Shaping a Minibinder Against Adenosylmethionine Decarboxylase

A lone tryptophan stood at the end of a strand in the binding site, among histidines and nonpolar side chains on an exposed sheet. This surface belonged to the target, a bacterial adenosylmethionine decarboxylase. All structures and binding outcomes described here were computed from models of the complex, and none was measured.

Target sequence: MSRLHLLYDVWMEDRELLKWVAPWPALLRHAAQQSGATVLAEQFHQFEPHGVTGVLLLSESHISVHTWPEEGLAVLDLFTCGSADMARVVGWLREQLCPYQESLTTVERGRTT

Starting binder sequence: SGAKFEFDFENGNFTFEDLRELLEQAGEELGDEEAEEALEEIAEIVEHMEETLEDRPNEEELLKFLYEFIITALQAIIELKNS

This is the structural model for those sequences.
């Protein structure tokens, strides 16, 4: 089974979005909907004084976010072991987050020889 | 040892290894293939968060967050099996 890990880093001007937990559950649920997966569980945490960590467990994948508001940075992880089209998820996230700089790396995990 | 399911959360003295032991114990107790796949995904989340956040000063908050997430996810897995 092939597992893909997409490492999606975004630098944003909207620091308020990065500081507070409140908008992130809806953002990530909508992102998961782009993949068609069912959300099994979610958990989000508000760091003090600012910063967010969140995770959604999907049926065969997960989505996570970590923010560094002082750097304008959100680090998103999109992990899938299926045919889910994560390009749709990334495209939707790009539209919502409006980054002025981004980095996307795809890594294959658990590969057998 | 199979007696590691309960974490001493209230005194705050636990580690990422304790979270992994919790997941291993849950796998032994649930004992089916579908639960095992979900537990592997949770373990990947824990490992990745440890790697991503190792230098953050809020390690205790992160560990509490992960513990609560694991408990919530286990409950969701059990509910799916019973529905």

The 83-residue binder laid its second and third helices across the sheet, while the loop between them reached the target's Trp68. Each round applied a set of edits to the best binder so far, called the template.

1. In helix 2, Glu41 was changed to Ala and Ile45 to Asn. Glu41 had hydrogen-bonded to target His62 and touched target Leu57, Ser61 and Phe79, while Ile45 had rested on target Val55 and His62. Against the template, the variant lost on predicted affinity. Ala41 kept only target Phe79, and Asn45 traded target His62 for a hydrogen bond to target Ser64, which apparently did not repay the lost contacts.

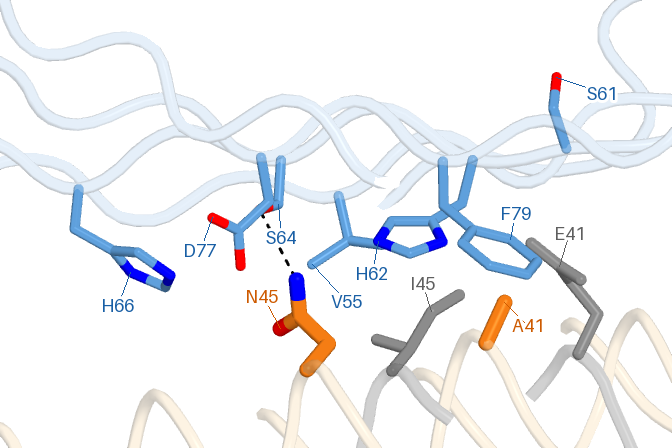
Glu41 to Ala and Ile45 to Asn near target Val55, His62 and Phe79, with old side chains gray, new ones orange and target residues blue. Here and below, any dashes link polar atoms that lie close in one sampled model; only those that persist from model to model count as bonds in the text.

2. This round changed Met49 to Phe, Leu53 to Tyr and Ala73 to Gly. The first two, in helix 2, had together covered target Thr53, Val55, His66 and Trp68; Ala73, in helix 3, had grazed target Ala41 and Leu57. The model expected binding to fall. It could not place the binder reliably, so crowding by the rings and loosening of the helix by glycine remained conjectures.

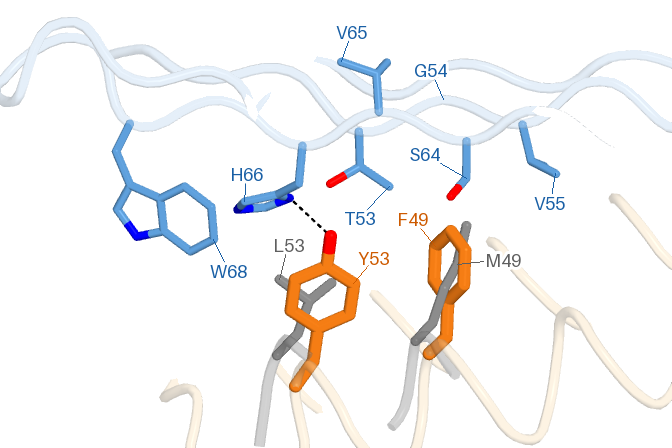
Met49 to Phe and Leu53 to Tyr beside target Thr53, Val55, His66 and Trp68.

3. The edits were Glu40 to Phe, Phe65 to His and Phe69 to Tyr. Glu40 had no stable partner on the target. In helix 3, Phe65 had lain against target Gln43, Phe44, His45, Thr53 and Val55, and Phe69 against target Ala41, Gln43, Val55 and Leu57. Predicted binding was greatly weakened. No dependable arrangement emerged, but more polar rings may have been costly to bury against valine and leucine.

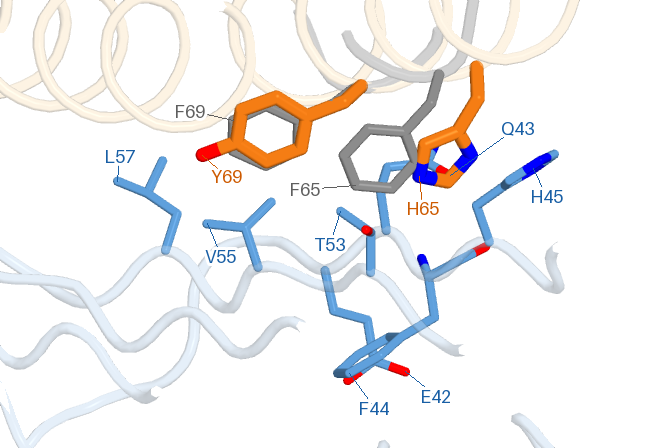
Phe65 to His and Phe69 to Tyr with target Gln43, His45, Val55 and Leu57.

4. Helix 3 received Glu61 to Arg and Phe65 to Ile. Glu61 had touched target His45 and Phe47, next to the patch under Phe65. The mutant was expected to bind less avidly than the template. Its placement was uncertain, although a short, branched isoleucine would plausibly cover less of the sheet than a flat ring.

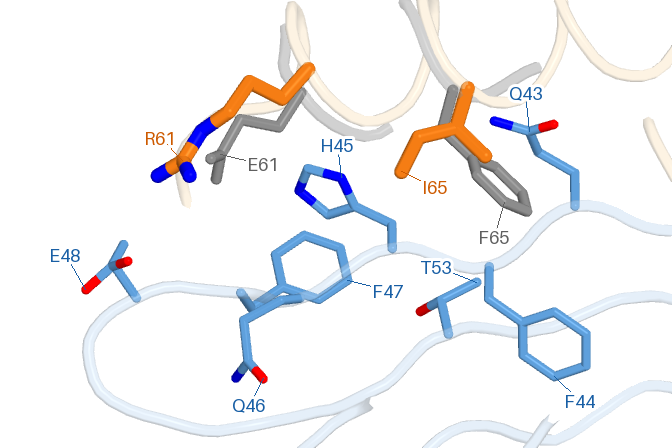
Phe65 to Ile and Glu61 to Arg near target Gln43, His45 and Phe47.

5. Leu62 to Phe was paired with Phe69 to Met in helix 3. Leu62 had made no lasting target contact, whereas Phe69 had reached target Val55 and Leu57, among others. Carrying both edits, the binder formed a weaker predicted interaction than the template. The complex was too poorly defined to show whether the added ring or the removed one mattered.

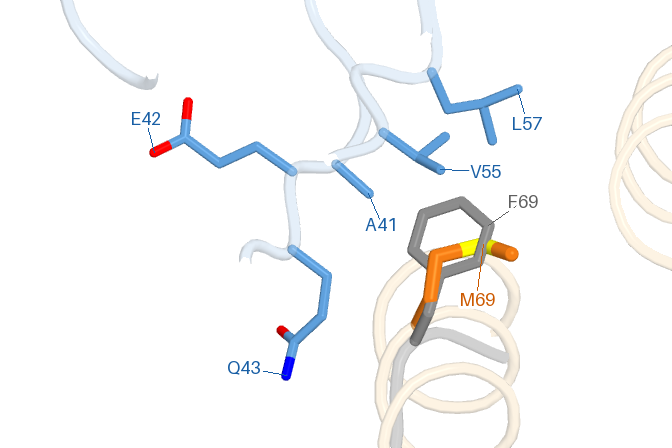
Phe69 to Met beside target Gln43, Val55 and Leu57.

6. Glu41 to Pro and Phe69 to Leu altered a hydrogen-bonding partner of target His62 and the ring over target Val55 and Leu57. The prediction made this pair a loser for binding. No trustworthy geometry was obtained, but proline lacks a backbone amide hydrogen and may have disturbed helix 2.

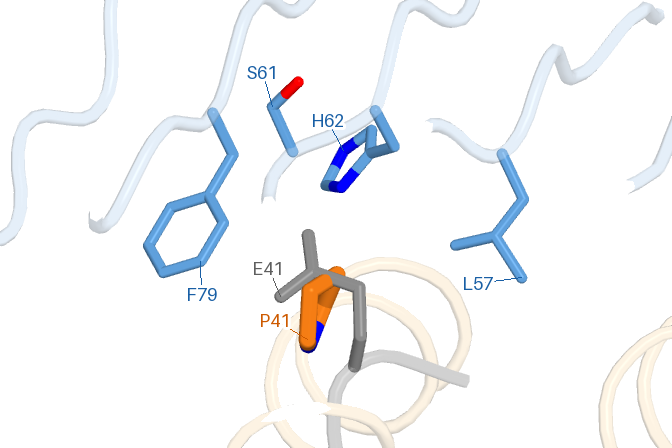
Glu41 to Pro with target Leu57, Ser61, His62 and Phe79.

7. Pro57 to Met in the loop accompanied Glu68 to Lys in helix 3. Pro57 had not engaged the target steadily, and Glu68 had hydrogen-bonded to target Gln43. The variant won on predicted affinity by a wide margin and became the template. Met57 settled on target His45 and Phe47, while Lys68 leaned on target Gln43. Binder Ile45 also gained target Leu57, and binder Leu53 gained target Thr53. Flexible methionine suits aromatic surfaces and offered a likely explanation, though the lysine's share could not be separated.

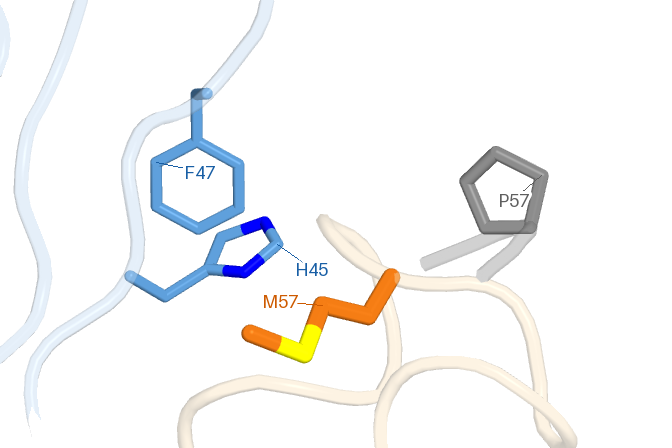
Pro57 to Met near target His45 and Phe47, with the old binder overlaid on the new pose.

8. Glu50 was changed to Lys and Ala73 to Ser. Glu50, in helix 2, had lacked a regular target contact, and Ala73 had only brushed target Ala41 and Leu57. The model expected binding to rise, and both edits were carried forward. Neither new residue added a contact, and binder Ile45 lost target Val55, so the contacts did not explain the gain.

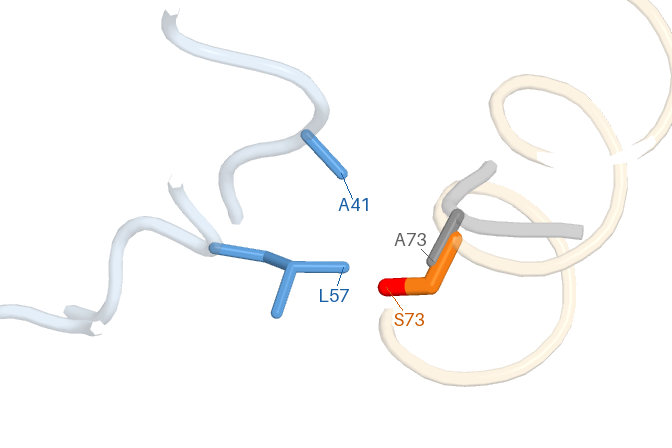
Ala73 to Ser beside target Ala41 and Leu57.

9. The loop received Arg56 to Tyr and Met57 to Asp. Arg56 had lain against target Phe47 and Trp68 and hydrogen-bonded to the backbone of target Thr67; Met57 had covered target His45 and Phe47. Predicted binding was sharply weakened. Tyr56 retained only target Phe47, and Asp57 held nothing steadily. Losing this grip on the aromatic cluster probably outweighed gains elsewhere, including a salt bridge from binder Glu44 to target Arg109.

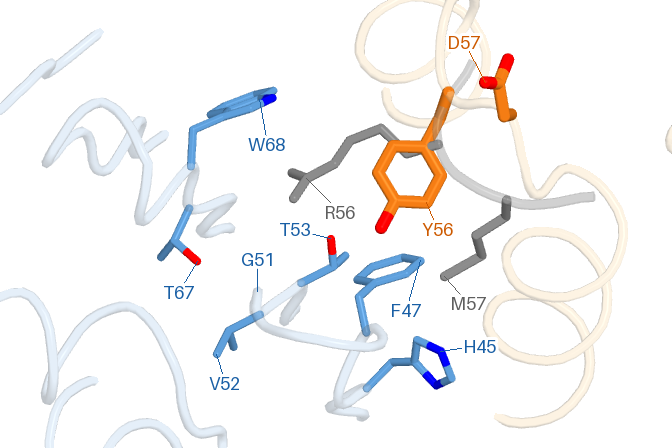
Arg56 to Tyr and Met57 to Asp with target His45, Phe47, Thr67 and Trp68.

10. Ala76 to Ile and Leu80 to Gln replaced two residues late in helix 3, both of which had rested on target Leu40. The mutant was predicted to bind less avidly than the template. Ile76 reached target Ala41 as well, but Gln80 scarcely met target Leu40. A polar amide was presumably a poorer partner for that leucine, although the added bulk at binder position 76 could also have contributed.

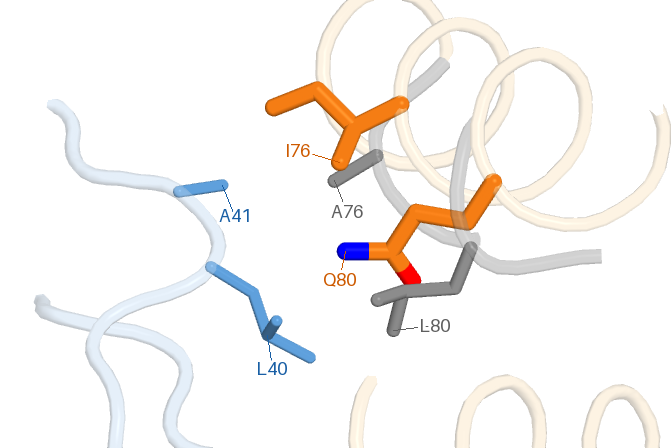
Ala76 to Ile and Leu80 to Gln near target Leu40 and Ala41.

11. In helix 2, Ile42 to Met and Thr52 to Leu changed the residues lying on target Leu57 and His66, respectively. The modelled interaction was weaker than the template's. Both replacements kept their partners, but binder Thr72 lost target Ala41, and binder Ala76 and Leu80 lost target Leu40. The longer side chains may have propped helix 3 away from the sheet.

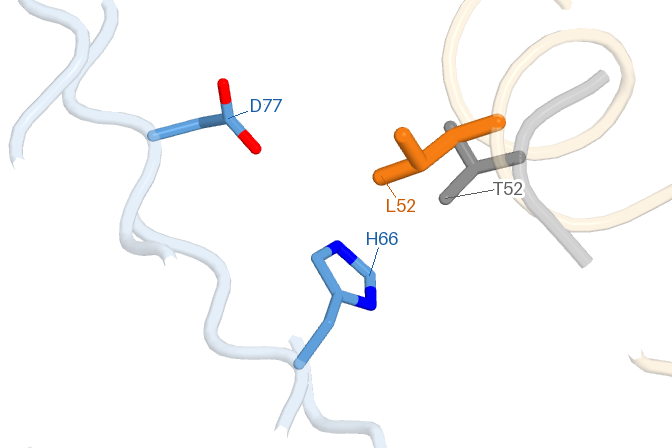
Thr52 to Leu beside target His66 and Asp77.

12. This round combined Arg56 to Val, Lys68 to Ala and Thr72 to Tyr. Arg56 had engaged target Phe47, Thr67 and Trp68, while Lys68 and Thr72 had touched target Gln43 and Ala41, respectively. The set was a heavy loser for predicted binding. All three replacements made only glancing contacts. Valine and alanine were probably too short to reach, and the tyrosine ring seemed to find no snug seat.

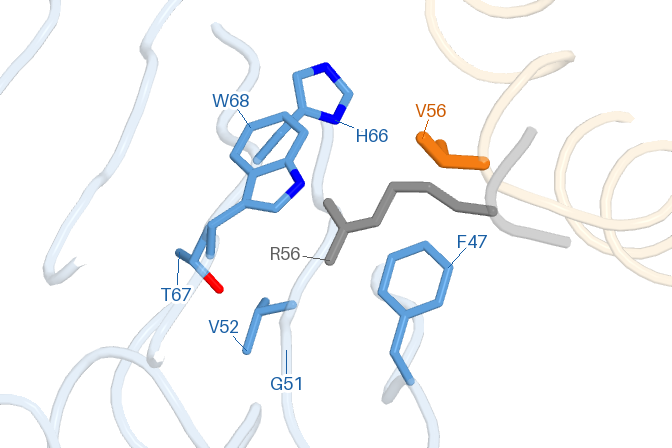
Arg56 to Val with target Phe47, Thr67 and Trp68.

13. The edits were Glu41 to Asn, Met49 to Arg and Phe69 to Leu. Glu41 had hydrogen-bonded to target His62, Met49 had covered target Val55 and His66, and Phe69 had spanned target Gln43, Val55 and Leu57. Against the template, the variant lost badly on predicted affinity. Asn41 bonded instead to the backbone of target Leu58 and Ser61, and Arg49 bonded to target Ser64, but neither Asn41 nor Leu69 packed against target Leu57. That loss, with a charge placed against target Val55, may have outweighed the new bonds.

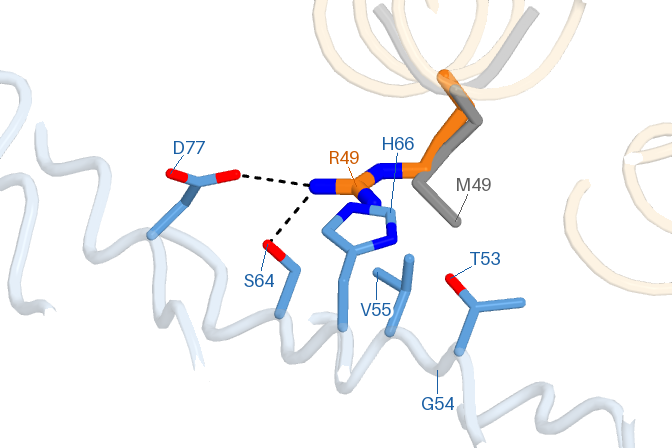
Met49 to Arg near target Val55, Ser64 and His66.

14. Ala38 to Leu in helix 2 came with Leu63 to Ile and Thr72 to Ala in helix 3. Of the old residues, only Thr72 had a steady partner, target Ala41. The model expected binding to rise, and this variant became the template. Leu38 reached target Leu40, Ile63 made no stable contact, and Ala72 skimmed target Ala41 and Glu42. Binder Glu41 added a hydrogen bond to the backbone of target Ser61. The nonpolar pairing of leucines was a plausible benefit, though no edit was tested alone.

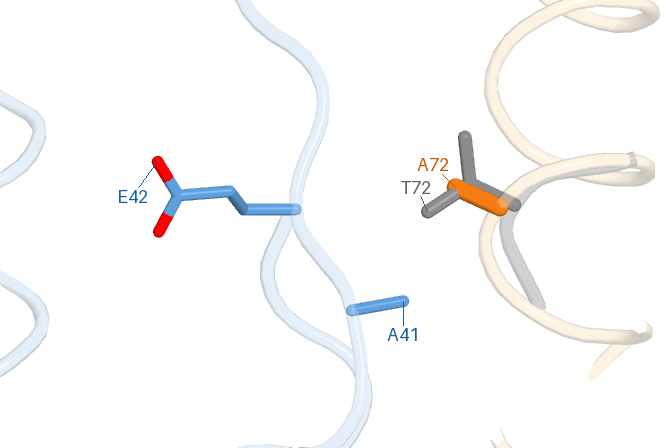
Thr72 to Ala beside target Ala41 and Glu42.

15. Lys4 to Thr, near the amino terminus, was paired with Ala43 to Glu in helix 2. Neither old residue had touched the target consistently. Predicted binding was essentially unchanged, and the template was retained. The new residues also stayed clear of the target, which probably explained why the changes in charge mattered little.

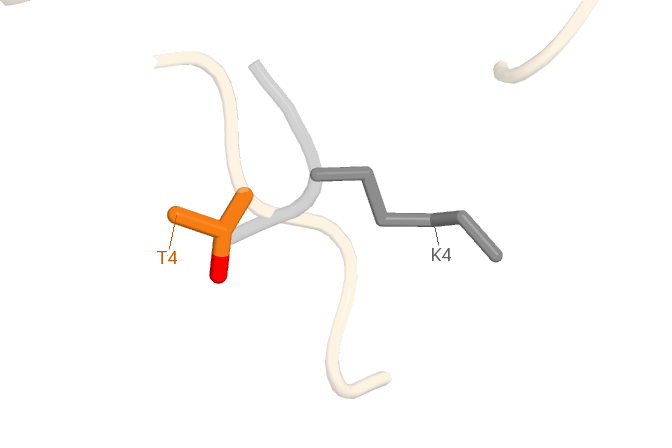
Lys4 to Thr, with no target residue near enough to be drawn.

16. His48 to Phe, Arg56 to Gln and Phe69 to Met were made together. His48, in helix 2, had hydrogen-bonded to target Asp77 and touched target Phe79; Arg56 had held target Phe47, Thr67 and Trp68; and Phe69 had covered target Gln43, Val55 and Leu57. The mutant was expected to bind far less avidly. Phe48 met target His5, Leu7 and Asp77 but could offer no side-chain hydrogen bond. Gln56 kept only target Trp68, and Met69 missed target Leu57. Any of these losses could have contributed.

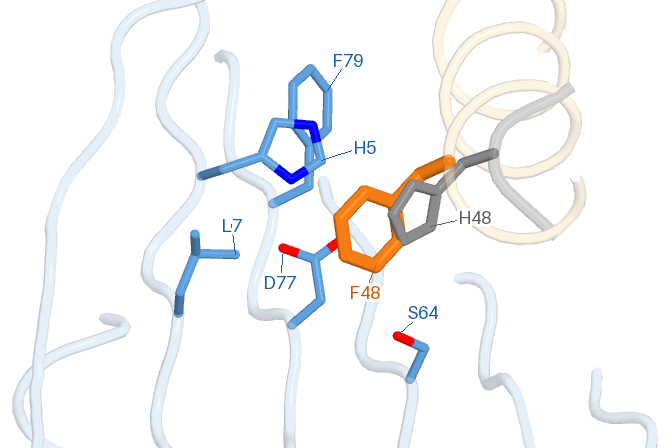
His48 to Phe with target His5, Leu7, Asp77 and Phe79.

17. This round changed Phe14 to Leu, Thr52 to Ser and Asp55 to Gly. Thr52 had rested on target His66, while the other two lay in loops without lasting target contacts. The predicted interaction roughly matched the template's, and the edits were not kept. Ser52 still touched target His66, suggesting that a small side chain sufficed there.

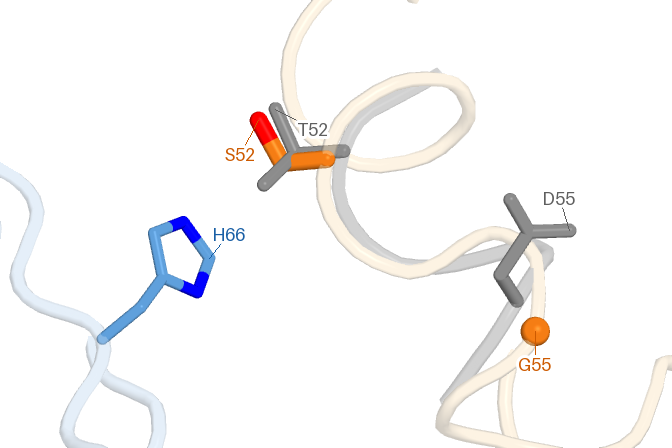
Thr52 to Ser and Asp55 to Gly near target His66.

18. The edits were Leu53 to Thr, Ala72 to Lys and Ser73 to Ile. Leu53 had lain on target Thr53 and His66, and the other two had only grazed the surface around target Ala41. The prediction made this set a loser for binding by a large margin. Lys72 hydrogen-bonded to target Gln43 and the backbone of target Glu42, and Ile73 met target Ala41 and Leu57. However, the new threonine hardly reached its partners, and binder Ile42, Met49 and Phe65 lost packing. Added bulk on helix 3 and a shorter residue on helix 2 may have tilted the binder.

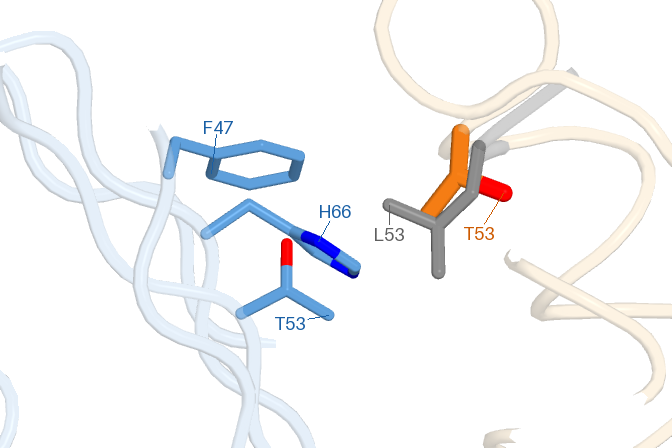
Leu53 to Thr beside target Phe47, Thr53 and His66.

The best design was the template from round 14, predicted to bind far better than the start. It carried Ala38 to Leu, Glu50 to Lys, Pro57 to Met, Leu63 to Ile, Glu68 to Lys, Thr72 to Ala and Ala73 to Ser.

Final binder sequence: SGAKFEFDFENGNFTFEDLRELLEQAGEELGDEEAEELLEEIAEIVEHMKETLEDRMNEEELIKFLYKFIIASLQAIIELKNS

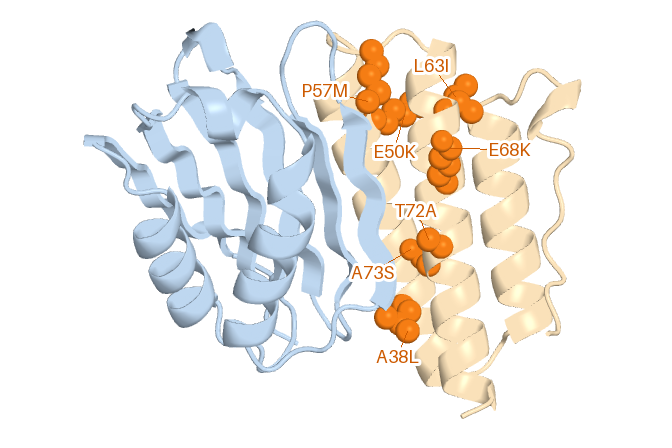
The whole final complex, with the target pale blue, the binder pale orange and side chains that differ from the start as orange spheres.

Because edits always came in groups, the preferences of single positions remained inferences. The predictions favored a nonpolar center, with binder Ile42, Met49, Leu53, Phe65 and Phe69 covering target Thr53, Val55, Leu57 and His66. Every variant that replaced either phenylalanine fared worse. Alongside that center, they favored binder Glu41 and Ile45 at target His62, and binder His48 hydrogen-bonding to target Asp77.

At the edges, the predictions favored long side chains, binder Arg56 and Met57, against target His45, Phe47 and Trp68, with binder Lys68 on target Gln43. Nonpolar binder Leu38, Ala76 and Leu80 suited target Leu40, and small residues suited binder positions 52, 72 and 73. The changes to avoid were shortening the loop's contact residues, enlarging those small positions, and trading central nonpolar packing for new hydrogen bonds.